Interviewer: The target is a phage protein: MTDYKQRFIEEYKQLKDRVQKLQRTLDRHHAGTLGFTPDCPIELLSKQLLTMIDYKNILEERAEIEHIELAH

The starting nanobody, numbered sequentially like the target, is: QVQLQESGGGLVQAGGSLRLSCAASGRISRIYQDGWYRQAPGKERELVATISRRGVPDYADSVRGRFTIARDNAKNTVYLQMNSLNPEDTAVYYCNAYLRDSDLKFPDEYWGQGTQVTVSS

Designer: Every structure and effect here is computed rather than measured, and comes from comparing predicted interfaces.

Interviewer: The first step is D58->W, in the binder's CDR2. What happens?

Designer: It is predicted to destabilize the complex severely. D58 hydrogen-bonds to target Q20, whereas with tryptophan the binder has no reliable placement. Losing that bond or adding bulk could be responsible. The starting design remains the baseline.

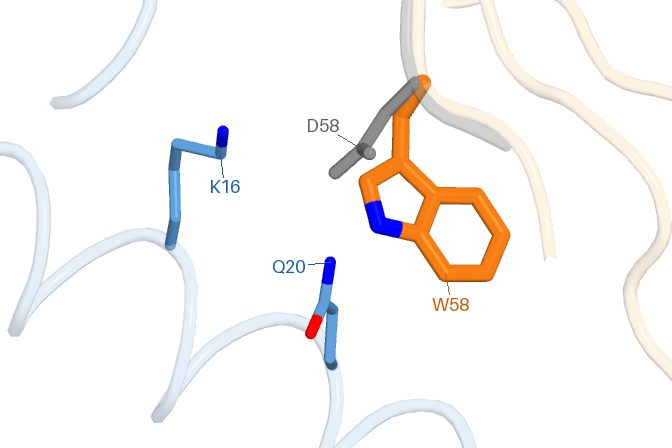
D58->W is overlaid on the earlier pose, with the old side chain gray, the new one orange, and target K16 and Q20 blue. These views use one predicted model apiece and draw its polar contacts as dashes; the description keeps to bonds found in a majority of the models.

Interviewer: What about S52->A in the same loop?

Designer: Strong destabilization is predicted, so serine stays. Its hydroxyl hydrogen-bonds to target E60, and the alanine variant's pose is uncertain. Since alanine lacks only that hydroxyl, the bond probably matters.

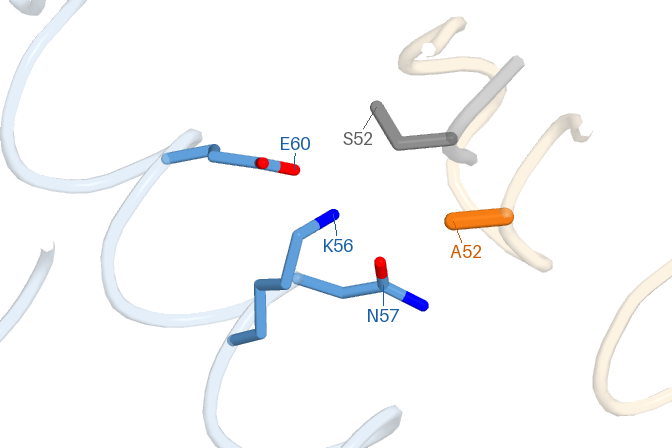
S52->A is shown with target K56, N57 and E60.

Interviewer: How does D58->N fare?

Designer: This replacement is also predicted to destabilize the complex greatly, and is dropped. Asparagine is about the size of aspartate and could in principle still bond to target Q20, yet no dependable pose emerges. Bulk alone cannot explain this position's sensitivity.

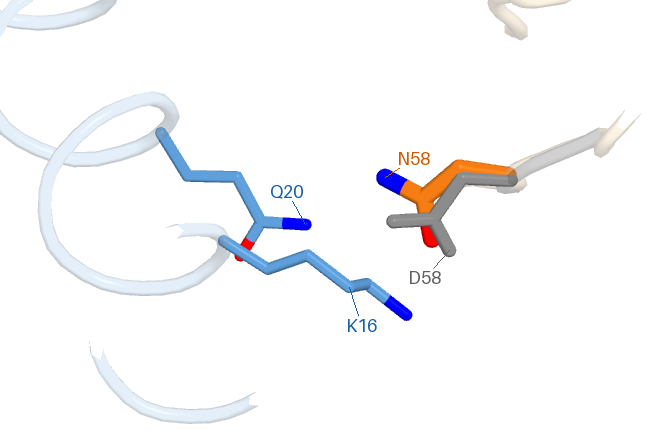
D58->N is overlaid on the earlier pose beside target K16 and Q20.

Interviewer: And R54->I, also in CDR2?

Designer: It is predicted to stabilize the complex and enters the baseline. Isoleucine rests against target E60 and E61 as arginine does, but gives up the salt bridge to E64. Meanwhile binder R53 gains a salt bridge to target E61, which may compensate. In the framework, Y37 loses its hydrogen bond and packing with target D27, and E44 its packing against target T33.

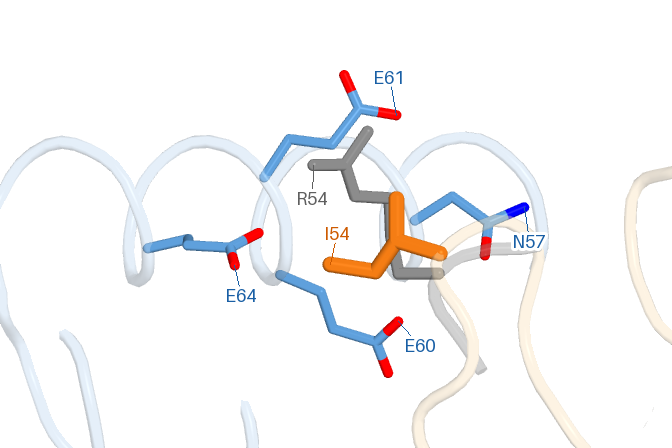
R54->I appears with target N57, E60, E61 and E64.

Interviewer: What does E109->Q do in CDR3?

Designer: The prediction is a more stable complex, so Q109 is carried forward. The glutamate sits near target D27, another negative charge, while neutral glutamine just grazes target Q23. With so little new contact, relief of repulsion is the likely explanation.

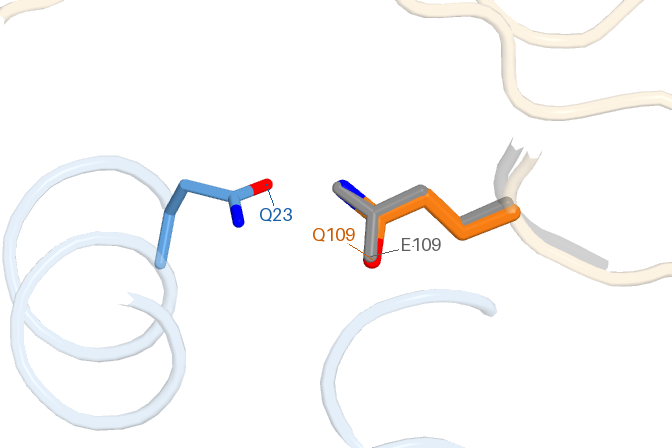
E109->Q is shown beside target Q23.

Interviewer: Staying in CDR3, what about Y98->W?

Designer: Stabilization is predicted, and W98 joins the baseline. Both side chains hydrogen-bond to target Q23 and lie against L49, L50 and I53, but the larger ring may cover this hydrophobic patch better. Contacts also appear elsewhere: binder L47 meets target Q20, and binder Q109 now hydrogen-bonds to Q23.

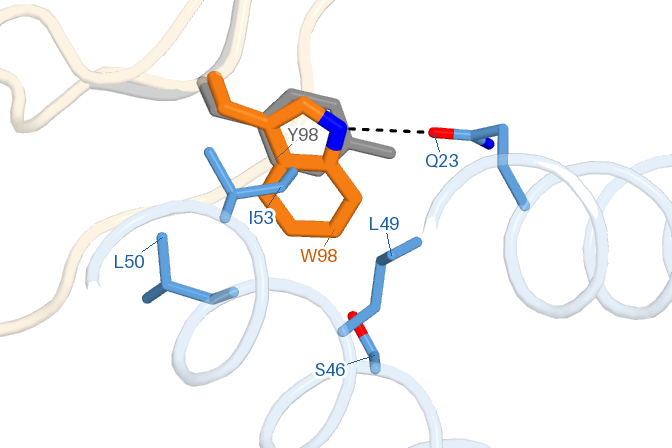
Y98->W is drawn among target Q23, S46, L49, L50 and I53.

Interviewer: What if I54->R restores the original CDR2 residue?

Designer: Predicted stability is essentially unchanged, so I54 stays. Arginine keeps the packing against target E60 and E61 and recovers the E64 salt bridge. However, binder R53 loses its bridges to target D54 and E61 and its packing against N57. These changes may cancel, and isoleucine's earlier advantage seems to depend on the surrounding sequence.

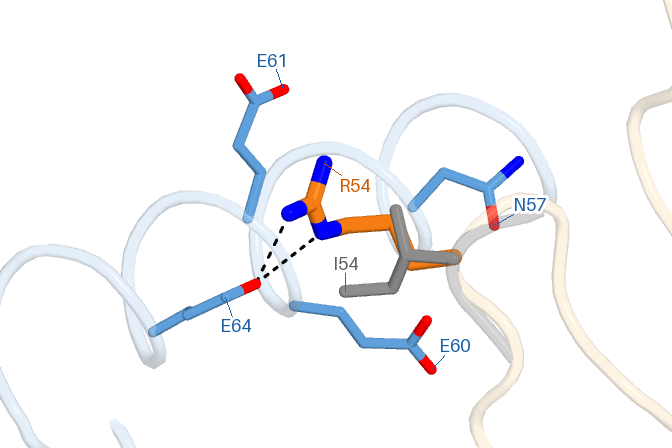
I54->R appears with target N57, E60, E61 and E64.

Interviewer: How does S52->R turn out?

Designer: It is predicted to destabilize the complex sharply, and is discarded. Arginine might seem a natural partner for target E60, but replacing serine's hydrogen bond this way leaves no trustworthy pose. Together with alanine, this suggests the site needs a side chain both small and able to donate a hydrogen bond.

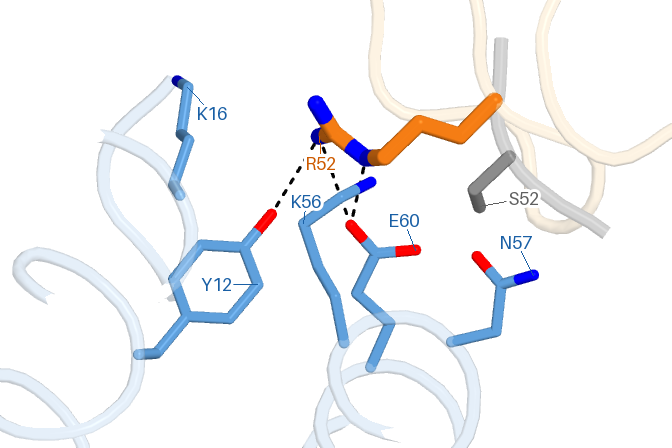
S52->R is shown with target Y12, K16, K56, N57 and E60.

Interviewer: Over in CDR1, what comes of R30->S?

Designer: The complex is predicted to be about as stable, and the baseline stands. R30 only brushes target D54, and serine makes no lasting contact, so there is apparently little to lose.

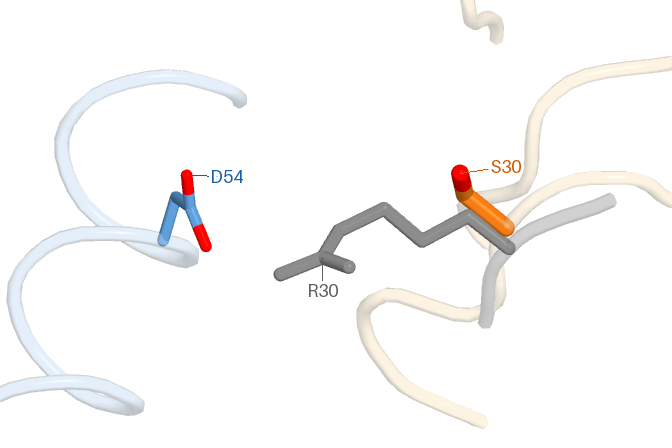
R30->S is drawn near target D54.

Interviewer: Back in CDR2, what about D58->L?

Designer: This step is predicted to be neutral, and D58 is retained. In the current baseline, aspartate packs against target K16 and forms a salt bridge with it, besides bonding to Q20. Leucine merely skims both. The contacts don't explain why that loss is tolerated, and the tryptophan and asparagine results come from a different baseline.

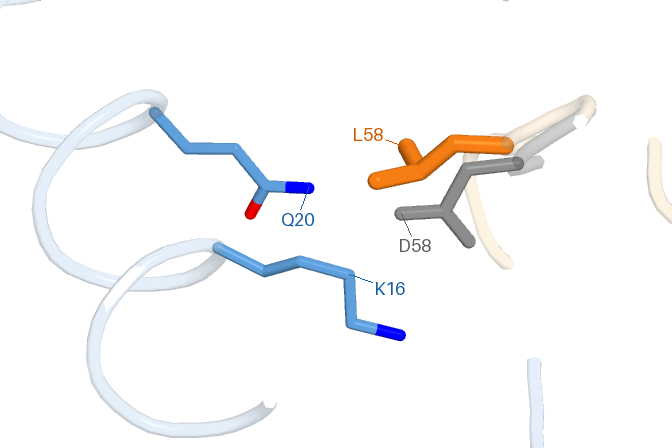
D58->L appears beside target K16 and Q20.

Interviewer: And next door, P57->L?

Designer: No real change in stability is predicted, so proline remains. Neither side chain holds a contact with the target. Binder D58 loses its hydrogen bond to target Q20, suggesting that bond is dispensable in this baseline.

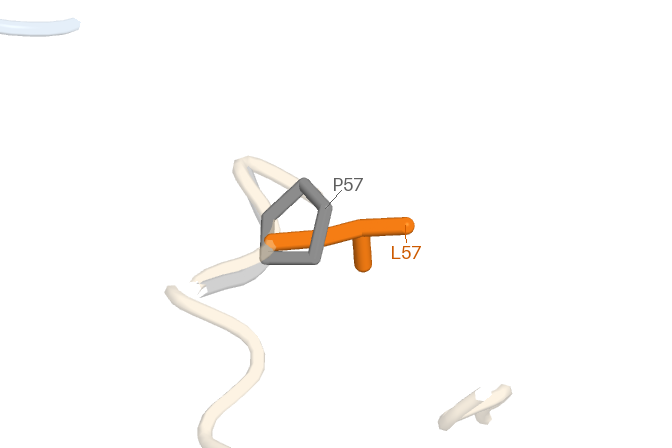
P57->L is shown with no target residue near enough to draw.

Interviewer: What is the effect of P107->L in CDR3?

Designer: A large destabilization is predicted, and P107 stays. Proline sits against target L50, which leucine hardly reaches despite being hydrophobic. Proline's ring restricts the backbone, so it may also hold the loop in a shape suited to this surface.

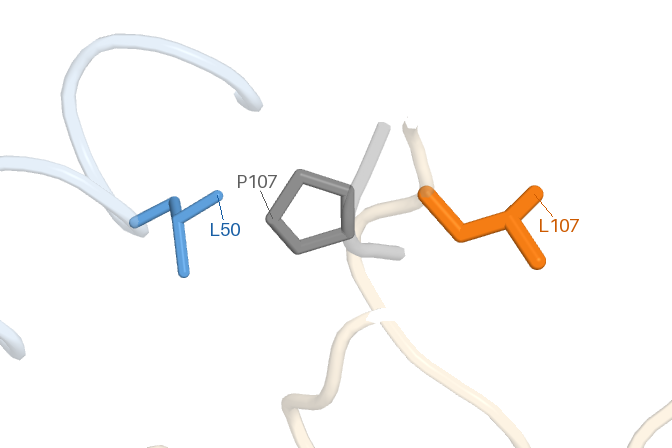
P107->L is drawn beside target L50.

Interviewer: How about Q33->M in CDR1?

Designer: It is predicted neither to stabilize nor to destabilize the complex, and is not adopted. Both side chains lean on target I53. Their similar length may matter more here than their polarity.

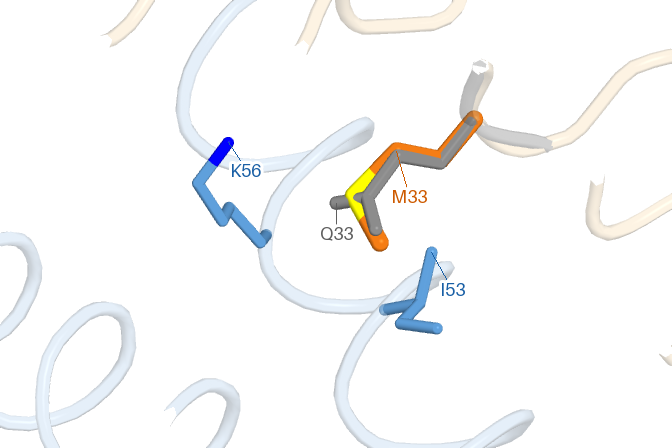
Q33->M appears with target I53 and K56.

Interviewer: What does R30->K do?

Designer: Predicted stability holds level, leaving R30 in place. Lysine keeps the positive charge and the same glancing contact with target D54. As with serine, this points to a peripheral position.

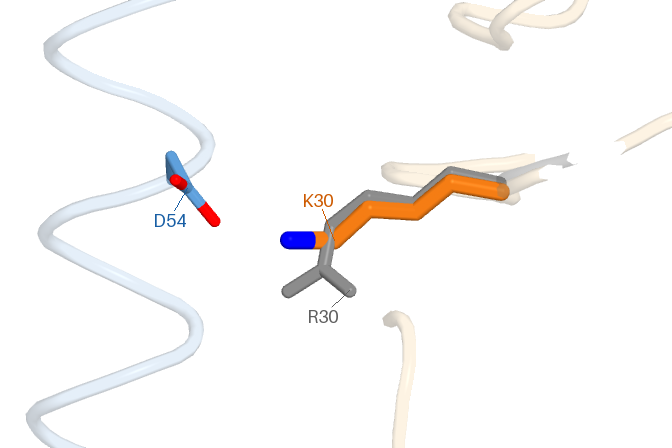
R30->K is shown near target D54.

Interviewer: And Y32->F, in the same loop?

Designer: The replacement makes little predicted difference to stability, so tyrosine is kept. Either ring lies against target L50 and D54, and the hydrogen bond to N57, made through backbone, survives. The hydroxyl appears unnecessary.

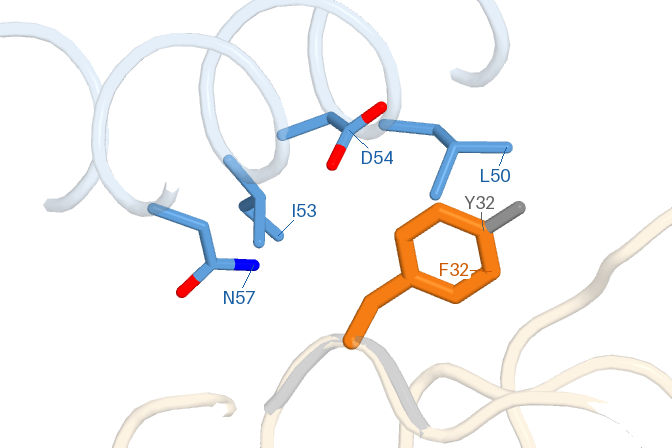
Y32->F is drawn with target L50, I53, D54 and N57.

Interviewer: What happens with D58->Y in CDR2?

Designer: It is predicted to destabilize the complex and is set aside. Tyrosine rests on target Q20 but loses aspartate's hydrogen bond there, along with the packing and salt bridge at K16. Binder L47 also loses contact with Q20. Since leucine is tolerated without those polar bonds, an awkward fit of the larger ring is a plausible cause.

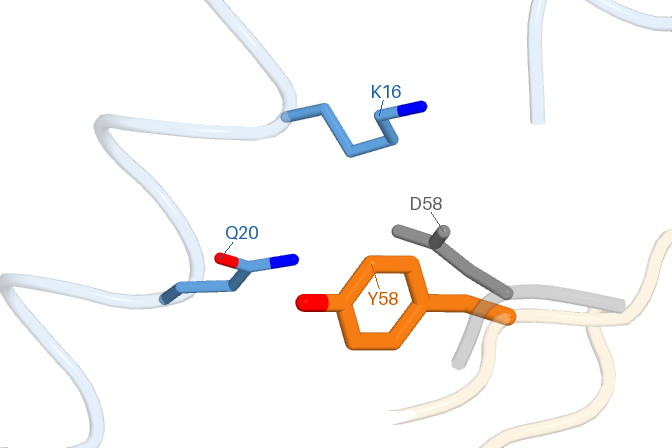
D58->Y appears beside target K16 and Q20.

Interviewer: And P57->I?

Designer: Stability is predicted to stay much the same, and the baseline is unchanged. Like proline and leucine, isoleucine makes no persistent target contact. The bond from binder D58 to target Q20 again disappears without evident cost.

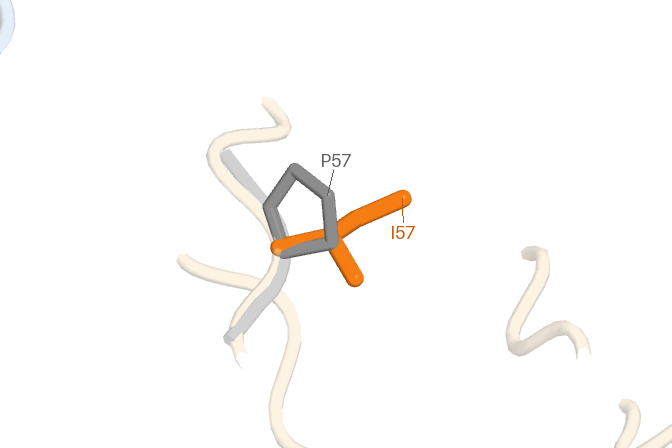
P57->I is shown with no target residue close enough to include.

Interviewer: Which design is best overall?

Designer: The one carrying R54->I, E109->Q and Y98->W. Its complex is predicted to be far more stable than the starting one, with a confidently modelled interface: QVQLQESGGGLVQAGGSLRLSCAASGRISRIYQDGWYRQAPGKERELVATISRIGVPDYADSVRGRFTIARDNAKNTVYLQMNSLNPEDTAVYYCNAWLRDSDLKFPDQYWGQGTQVTVSS

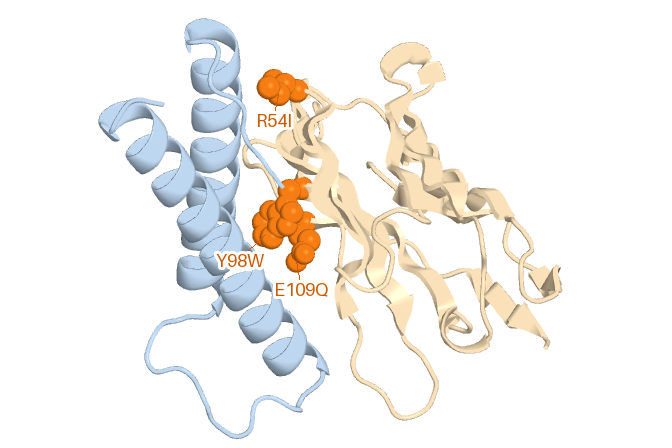
The whole final complex shows the target pale blue, the binder pale orange, and binder I54, W98 and Q109 as orange spheres.

Interviewer: So what does this target want from a binder?

Designer: The predictions favor covering the target's helical hydrophobic patch, L49, L50 and I53, with tryptophan at binder position 98, supported by proline at 107. Beside them, either tyrosine or phenylalanine serves at 32, and glutamine or methionine at 33. At 109 they favor neutral glutamine, which can bond to target Q23, over a negative charge near D27.

Along the target's acidic stretch from D54 to E64, they favor a small hydrogen-bond donor, serine, at binder position 52. Binder R53 supplies salt bridges, with I54 and V56 packing alongside, although arginine at 54 does as well in the final setting. Framework E44 pairs with target R28, and L47 meets Q20. These two, like R53 and V56, are untested by replacement.

At binder position 58, aspartate is the safe choice and leucine is tolerated in the final baseline, while the replacements at 30 and 57 offer nothing. The predictions argue against large aromatics or asparagine at 58, alanine or arginine at 52, and leucine at 107.